# Recognizing the strands and loops of a NUDIX domain protein

A surface built from strands and loops poses a mixed chemical problem. Its exposed backbone groups need hydrogen-bond partners, its rings offer nonpolar faces, and its charged side chains are costly to pull out of water. Here such a site, on a NUDIX domain-containing protein from Streptosporangiales, was the target of a helical minibinder of 65 residues.

Target sequence: MTRWRVTSEAELYRDDWLDIRVADVELPDGNRLRHRIIKTPPYAGVVALGPGRRVLLLWRHRFITDSWGWEIPGGRVERGEHAIDAAAREFREETGWRAAPLRPLLRLQPNNGITDARQEVFRADGATPAGPPSDPSESERVEWVPLADVPGLIAAGEIVSGTTMAALLYLMAAPERRPGCAFGEM

Starting binder: GWKEELEEALKKGVSDAAQASKVWKYFAKDKEDAKEAYEYLKDMGDDSDDMKFLKEMLESIIKKQ

Here is the predicted structure of the unmutated complex.
């Protein structure tokens, strides 16, 4: 049996944005180790599949890696907020569009060897304008990007977000709901 | 009129979300213009990505009600 057991946990560092713990872990063979854990708030994001099978994406700079990439809209789920409501809120704030109705697309654990981060991505078939974006400095461009372009964008290094890759590639691979799920409003 | 707005949208492109929002809002004000613009695009026979996007946007506006 290969289950690892946490015997104790202590705070290593905590502030308003970061929560790092150290766990004492007992392995099945009785050996022990001290493992760092990054406690991370939940994330919710949206793939909005619109006219012409385009998805609404943000072209944004990530300062930690000093890189540019297309990303799906999304952000942290706030305390007391349901993931689906956070997804809707973040989408509107970042794009100025409303994507509704939202339905589940996938869940993922982006780096489960060191963090308890959990991510939920929702799908919408269509979106409508809802006003200007609340934070236009969040991204350089907000664009309807053809879904068919995604593999090429990944190969070119223009999509580097694991969450965005997973959501878009999953939509491409699994996506047309059987039976009879069709994108497009008449 | 709506023809000028439509031709400007095709010239600028419609990938940009703010530009797409502007086009949407223009045609949402008058569904008869949206219907006429839709038929105009159908008759052009061009199937560029921007044409497909605009046709489907106009269809959505016409149906929303």
């Amino acid at each position: 049996m290969t289950r690892w057991r946490v015997t104790s946990e202590a705070e290593l560092y905590r502030d308003d944005w970061l929560d790092i713990r150290v766990a004492d872990v007992e392995l099945p063979d009785g050996n022990r180790l001290r493992h760092r854990i990054i406690k991370t708030p939940p994330y919710a994001g949206v793939v909005a599949l619109g006219p012409g099978r385009r998805v609404l994406l943000l072209w944004r700079h990530r300062f930690i890696t000093d890189s540019w990439g297309w990303e799906i809209p999304g952000g942290r789920v706030e305390r007391g907020e349901h993931a689906i409501d956070a997804a809707a809120r973040e989408f509107r704030e970042e794009t100025g569009w409303r994507a509704a109705p939202l339905r589940p697309l996938l869940r993922l654990q982006p780096n489960n060897g060191i963090t308890d981060a959990r991510q939920e991505v929702f799908r919408a078939d269509g979106a409508t304008p809802a006003g200007p974006p609340s934070d236009p400095s969040e991204s350089e461009r907000v664009e309807w990007v053809p879904l068919a372009d995604v593999p090429g964008l990944i190969a070119a290094g223009e999509i580097v977000s694991g969450t965005t890759m997973a959501a878009l590639l999953y939509l491409m691979a699994a996506p047309e709901r059987r039976p009879g799920c069709a994108f497009g409003e008449m | 009129g709506w023809k000028e707005e439509l031709e400007e949208a095709l010239k600028k492109g419609v990938s940009d979300a703010a530009q797409a929002s502007k086009v949407w809002k223009y045609f949402a004000k008058d569904k008869e213009d949206a219907k006429e613009a839709y038929e105009y695009l159908k008759d052009m026979g061009d199937d560029s990505d921007d044409m497909k996007f605009l046709k489907e946007m106009l269809e959505s506006i016409i149906k929303k009600q």

All structures and all effects of edits were inferred by computation, and none was measured.

The binder met the site with helix 2, the loop before it, and helix 4. Each design made one edit to the template, meaning the best binder up to that point.

## Glycine in place of Ala20

The binder's Ala20, in helix 2, rested against the target's Trp97. For glycine at this position, predicted binding was lower. Gly20 only grazed the ring, and the binder's Ser15 lost its hydrogen bond to target Arg54. The missing methyl group had probably supplied both packing and helix stability.

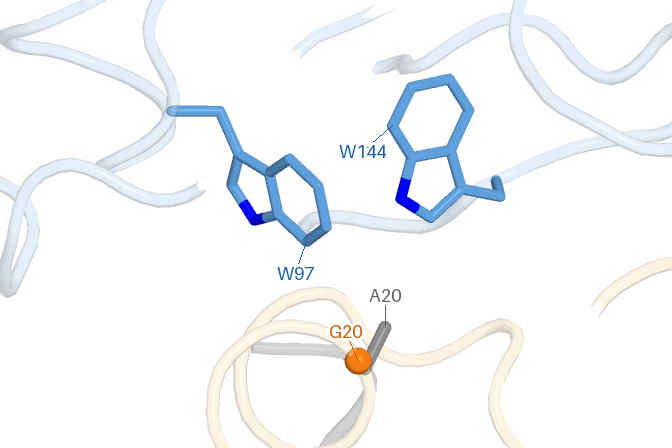
Glycine in place of Ala20, with the old side chain gray, the new residue orange, and target Trp97 and Trp144 blue. Throughout, dashed lines are the polar contacts of just the one model drawn; the description keeps to bonds found in a majority of the models.

## Leucine in place of Ser21

The binder's neighboring Ser21 lay against target Trp97 and Pro129. The leucine variant, set against the template, was predicted to be a far weaker binder. It could not be placed reliably on the target, which suggested too little room for a bulky side chain.

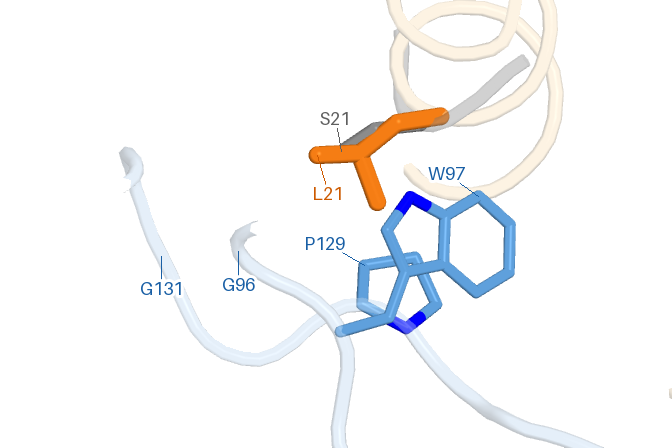
Leucine in place of Ser21, overlaid on the template's pose beside target Trp97 and Pro129.

## Isoleucine in place of Phe53

In helix 4, the binder's Phe53 packed against target Pro51, Arg54 and Trp144. Isoleucine was evaluated here, and the prediction was strongly unfavorable. No dependable arrangement of the complex emerged. Although hydrophobic, a branched chain probably could not reproduce the reach and flat face of the ring.

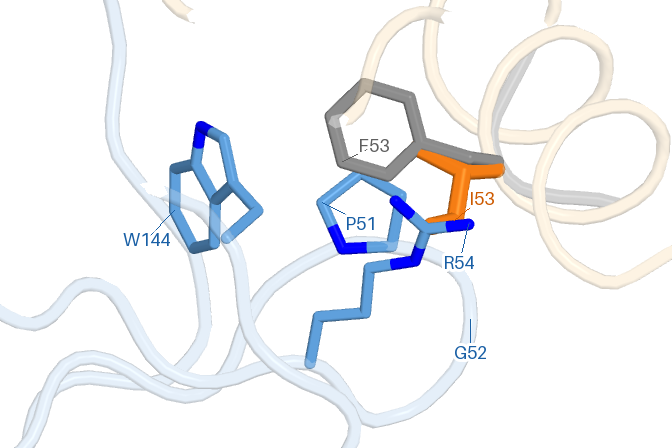
Isoleucine in place of Phe53, overlaid on the template's pose beside target Pro51, Arg54 and Trp144.

## Asparagine in place of Ala17

The backbone of the binder's Ala17, in helix 2, hydrogen-bonded to target Trp97 and to the backbone of target Val142, against which it also packed. With asparagine, the binder was a far weaker predicted hit than the template. Its placement became uncertain, perhaps because the larger side chain hindered the close approach of the backbones.

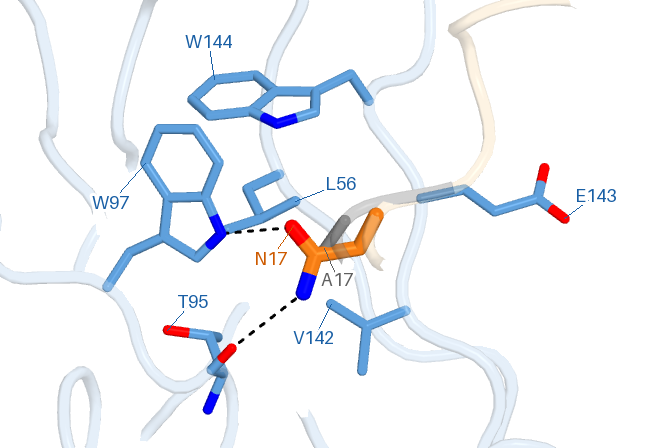
Asparagine in place of Ala17, with target Leu56, Trp97, Val142 and Trp144.

## Tyrosine in place of Phe53

Tyrosine added a hydroxyl to the binder ring that met target Pro51, Arg54 and Trp144. The edit was estimated to diminish binding sharply. The model found no convincing way to seat this design. Aromatic character alone seemed insufficient, and the hydroxyl may have been crowded or buried without a partner.

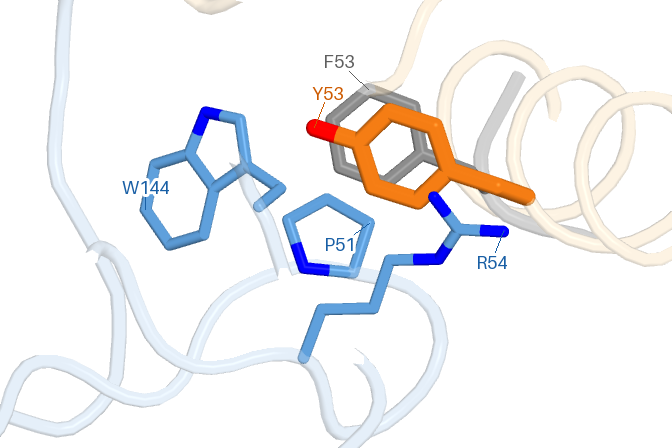
Tyrosine in place of Phe53, with target Pro51, Arg54 and Trp144.

## Asparagine in place of Ser21

This edit put an amide where the binder's serine touched target Trp97 and Pro129. For asparagine, computed binding was far lower. Asn21 kept only the Pro129 contact, and the hydrogen bonds from binder Ser15 to target Arg54 and from binder Ala17 to target Trp97 disappeared. Since polar asparagine and nonpolar leucine both fared badly, size was the likely limit.

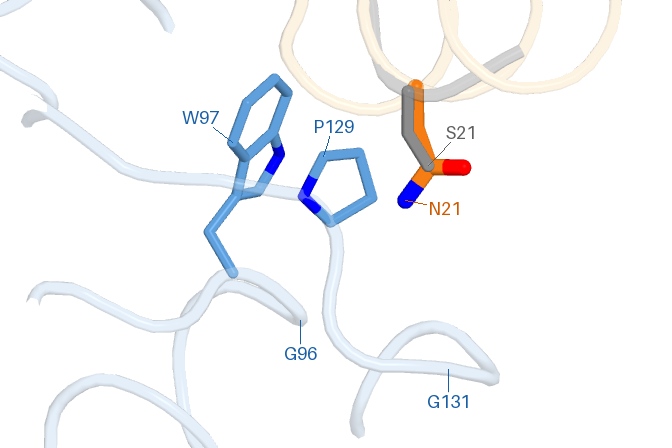
Asparagine in place of Ser21, with target Trp97 and Pro129.

## Aspartate in place of Glu59

The binder's Glu59, in helix 4, had no persistent contact with the target. The aspartate variant was modelled as roughly equivalent to the template and was not kept. The shorter acid also found no steady partner, which probably explained the indifference.

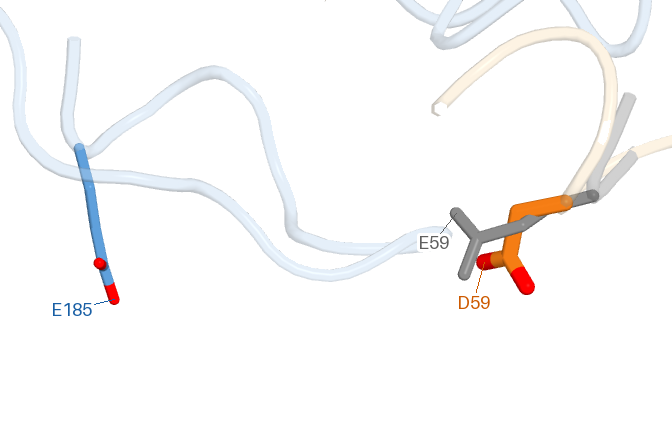
Aspartate in place of Glu59, with target Glu185.

## Serine in place of Ala17

Serine added a hydroxyl where the binder's alanine met target Trp97 and Val142. On evaluation, its predicted effect was neutral, and the template stood. Ser17 preserved the packing and backbone pairing with Val142 and added a side-chain hydrogen bond to that residue's backbone, but lost the bond to Trp97. Gain and loss may have cancelled, with serine small enough to fit where asparagine apparently did not.

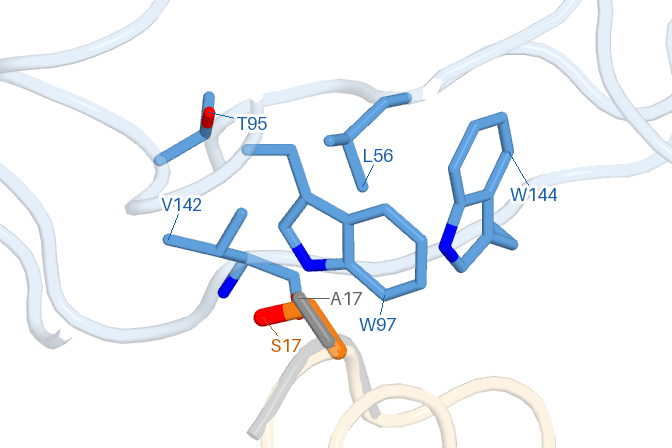
Serine in place of Ala17, with target Trp97, Val142 and Trp144.

## Threonine in place of Ser60

The binder's Ser60, in helix 4, made no lasting target contact. With threonine, the binder was a comparable predicted hit, and the edit was set aside. Thr60 brushed target Phe183 and Gly184, apparently too lightly to matter.

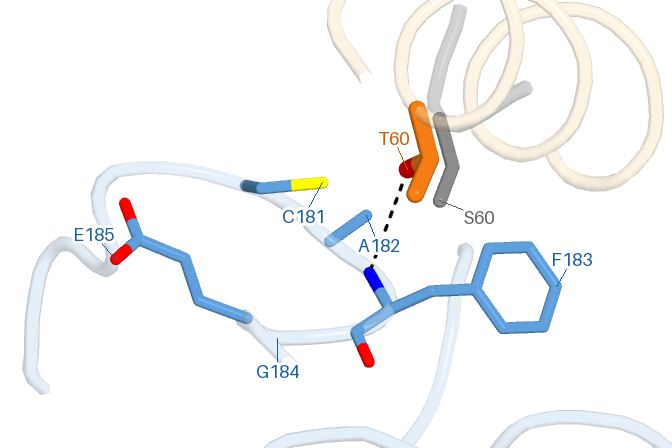
Threonine in place of Ser60, with target Phe183, Gly184 and their neighbors.

## Tyrosine in place of Glu56

The binder's Glu56, in helix 4, leaned on target Pro51 and hydrogen-bonded to the backbone of target Gly52. The model estimated that tyrosine diminished binding. Tyr56 retained the packing but lost the hydrogen bond, a plausible cause of the decline.

Other contacts shifted too. Target Trp97 gained packing from binder Ala17 and Trp24 while losing it from Ser21. Binder Asp49 lost its backbone hydrogen bond to target Arg54, and binder Asp16 approached the like charge of target Glu143.

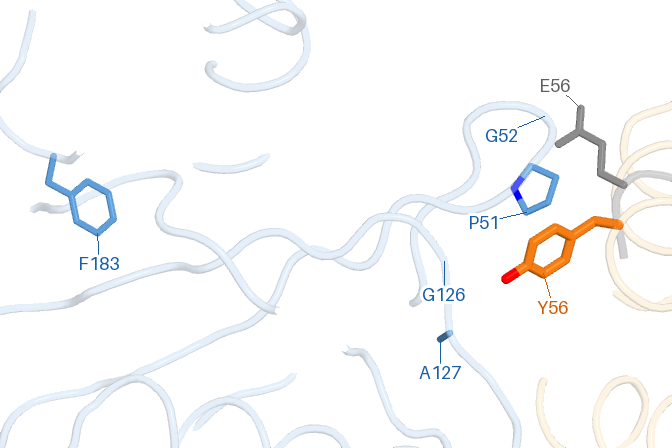
Tyrosine in place of Glu56, with target Pro51, Gly52 and Phe183.

## Glutamine in place of Val14

Val14, in the binder's loop, only skimmed target Arg54 and Trp144. For glutamine, expected binding was far lower. No reliable bound structure resulted. Such faint contacts did not explain the loss, though valine may have helped shape the loop.

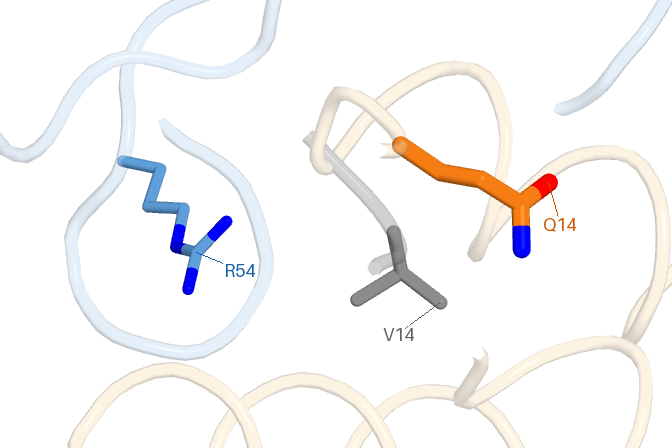
Glutamine in place of Val14, overlaid on the template's pose beside target Arg54.

## Isoleucine in place of Glu59

This edit removed the charge of the binder's Glu59, which had no steady target partner. Set against the template, the variant was predicted to bind about equally and was not adopted. Ile59 likewise stayed disengaged, suggesting that the position lay outside the working interface.

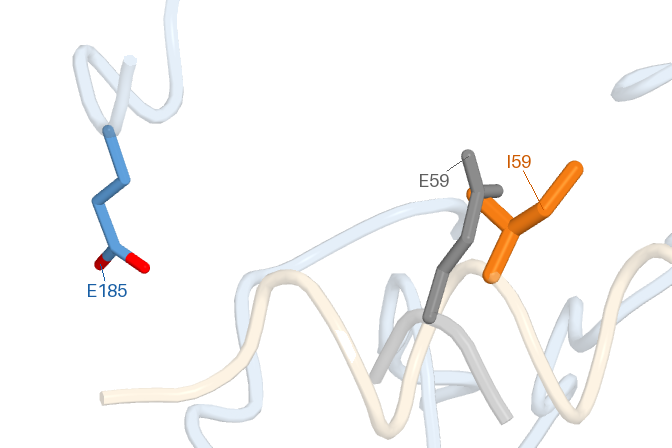
Isoleucine in place of Glu59, with target Glu185.

## Tyrosine in place of Trp24

The binder's Trp24, in helix 2, lay across Thr128 and Pro129 in a target loop. Tyrosine was assessed for its effect on binding, and the prediction was favorable, so this design became the template. Tyr24 touched the same residues, leaving the gain unexplained by contacts alone. Aromatic rings often stack well on proline, and the smaller ring may have fitted more comfortably.

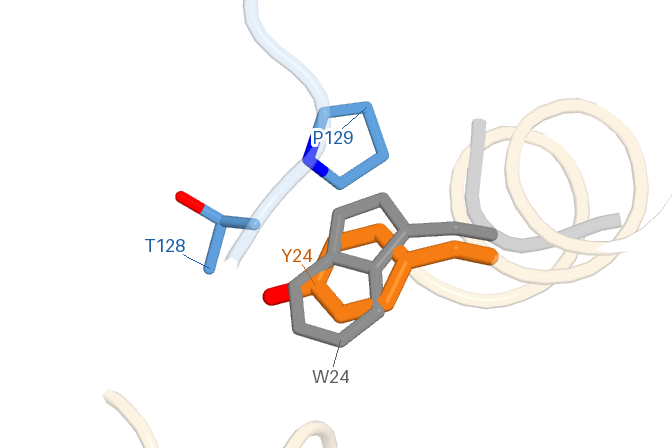
Tyrosine in place of Trp24, with target Thr128 and Pro129.

## Alanine in place of Asp16

Asp16, in the binder's loop, made only glancing contact with target Val142 and Glu143. With alanine, the binder was a far weaker predicted hit than the Tyr24 template. Its position on the target became doubtful, although removing an acid near Glu143 might have seemed helpful. Aspartate often caps the start of a helix, so the cause may have lain within the binder.

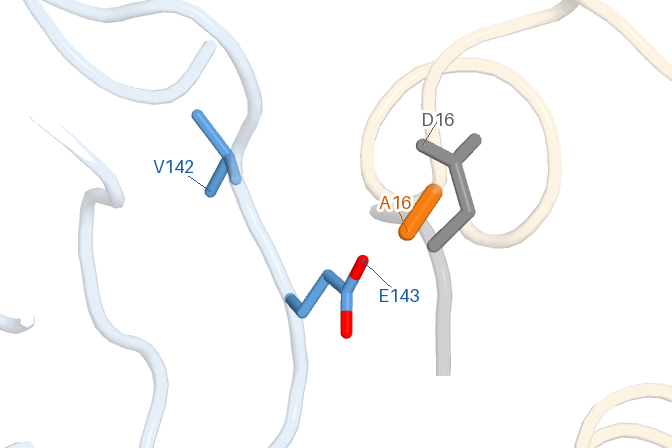
Alanine in place of Asp16, with target Val142 and Glu143.

## Glycine in place of Ser15

The binder's loop residue Ser15 hydrogen-bonded to target Arg54 and paired backbone to backbone with target Trp144. Glycine was estimated to boost binding, and it joined Tyr24 in the template. Gly15 gave up the Arg54 bond but held the backbone pairing. Its wider range of backbone angles may have let the loop meet the strand with less strain.

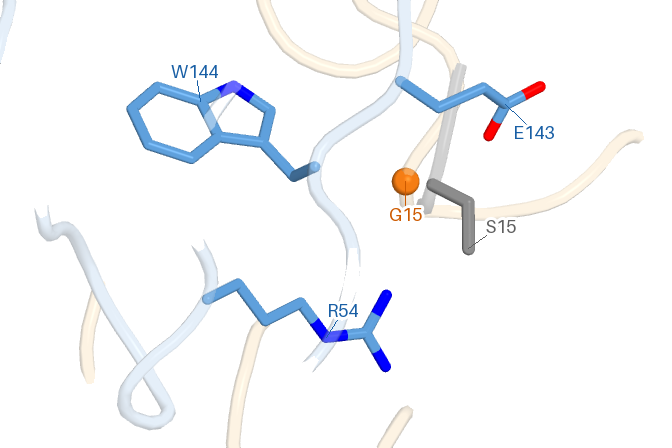
Glycine in place of Ser15, with target Arg54, Glu143 and Trp144.

## Lysine in place of Phe53

A flexible cation replaced the binder ring lying against target Pro51, Arg54 and Trp144. For lysine, predicted binding was far lower than the template's. The complex had no trustworthy geometry. As with isoleucine and tyrosine, a close nonpolar fit was probably spoiled, here with possible repulsion from Arg54.

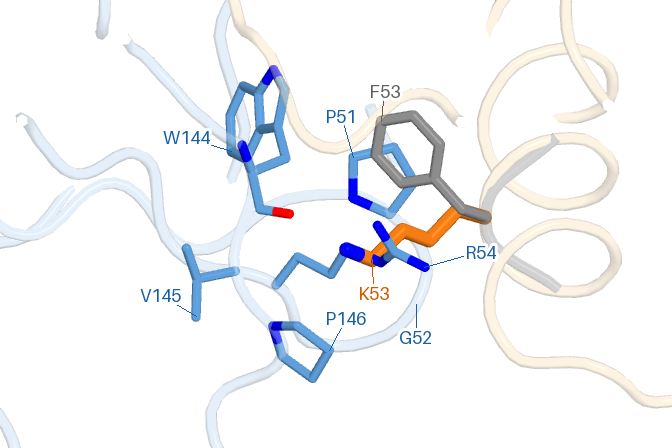
Lysine in place of Phe53, overlaid on the template's pose beside target Pro51, Arg54 and Trp144.

## Isoleucine in place of Glu56

A branched hydrocarbon replaced the binder glutamate that engaged target Pro51 and the Gly52 backbone. Compared with the template, this variant was computed to be a far weaker binder. Ile56 still touched Pro51 but lacked the hydrogen bond, while binder Lys25 and Met57 lost their packing on target Pro129 and Pro51, respectively. Both replacements of Glu56 thus suggested that its carboxylate helped seat the binder.

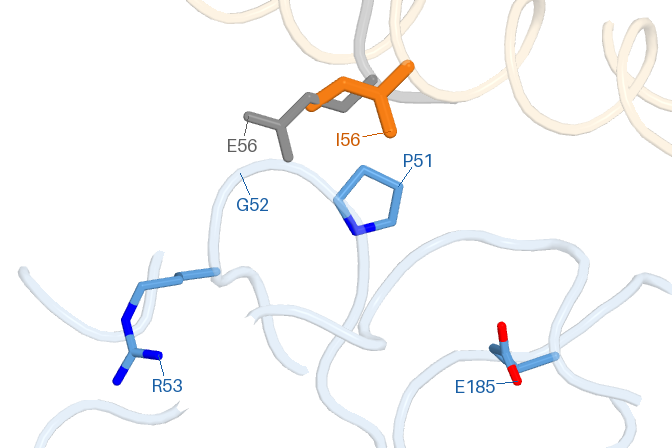
Isoleucine in place of Glu56, with target Pro51, Gly52 and Arg53.

## The binder with Gly15 and Tyr24

The best design combined tyrosine in place of Trp24 with glycine in place of Ser15. It was predicted to bind far better than the starting binder, and its interface was modelled with confidence.

Final binder: GWKEELEEALKKGVGDAAQASKVYKYFAKDKEDAKEAYEYLKDMGDDSDDMKFLKEMLESIIKKQ

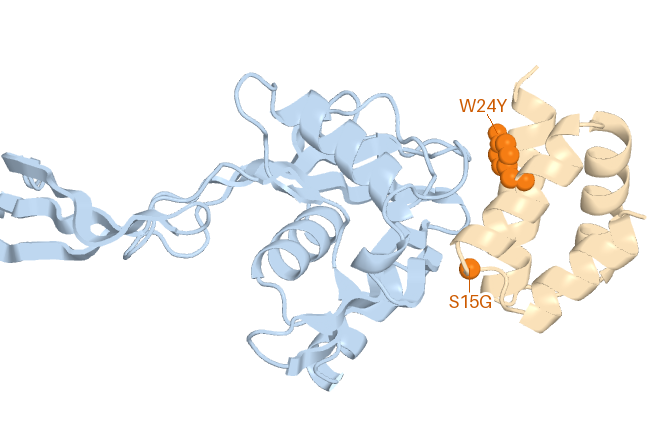
The final complex, with the target pale blue, the binder pale orange, and the edited Gly15 and Tyr24 as orange spheres.

## What the predictions favored

Along the target strand bearing Val142 and Trp144, the predictions favored backbone pairing through small binder residues: glycine at 15 and alanine or serine at 17. The binder's Val14 and Asp16 were worth keeping despite their light contacts. Against target Trp97, Thr128 and Pro129, the preferred helix 2 offered alanine at 20, serine at 21 and tyrosine at 24.

In helix 4, the predictions favored phenylalanine at 53 against target Pro51, Arg54 and Trp144, and glutamate at 56 to reach the target's Gly52 backbone. Binder Asp49 and Asp50 held target Arg54 through a backbone hydrogen bond and a salt bridge, respectively, although neither was edited. Positions 59 and 60 tolerated the edits tried.

The changes to avoid in the binder, by these predictions, were side chains larger than serine at 17 or 21, glycine at 20, loss of the carboxylate at 56, and replacement of Phe53, even by tyrosine.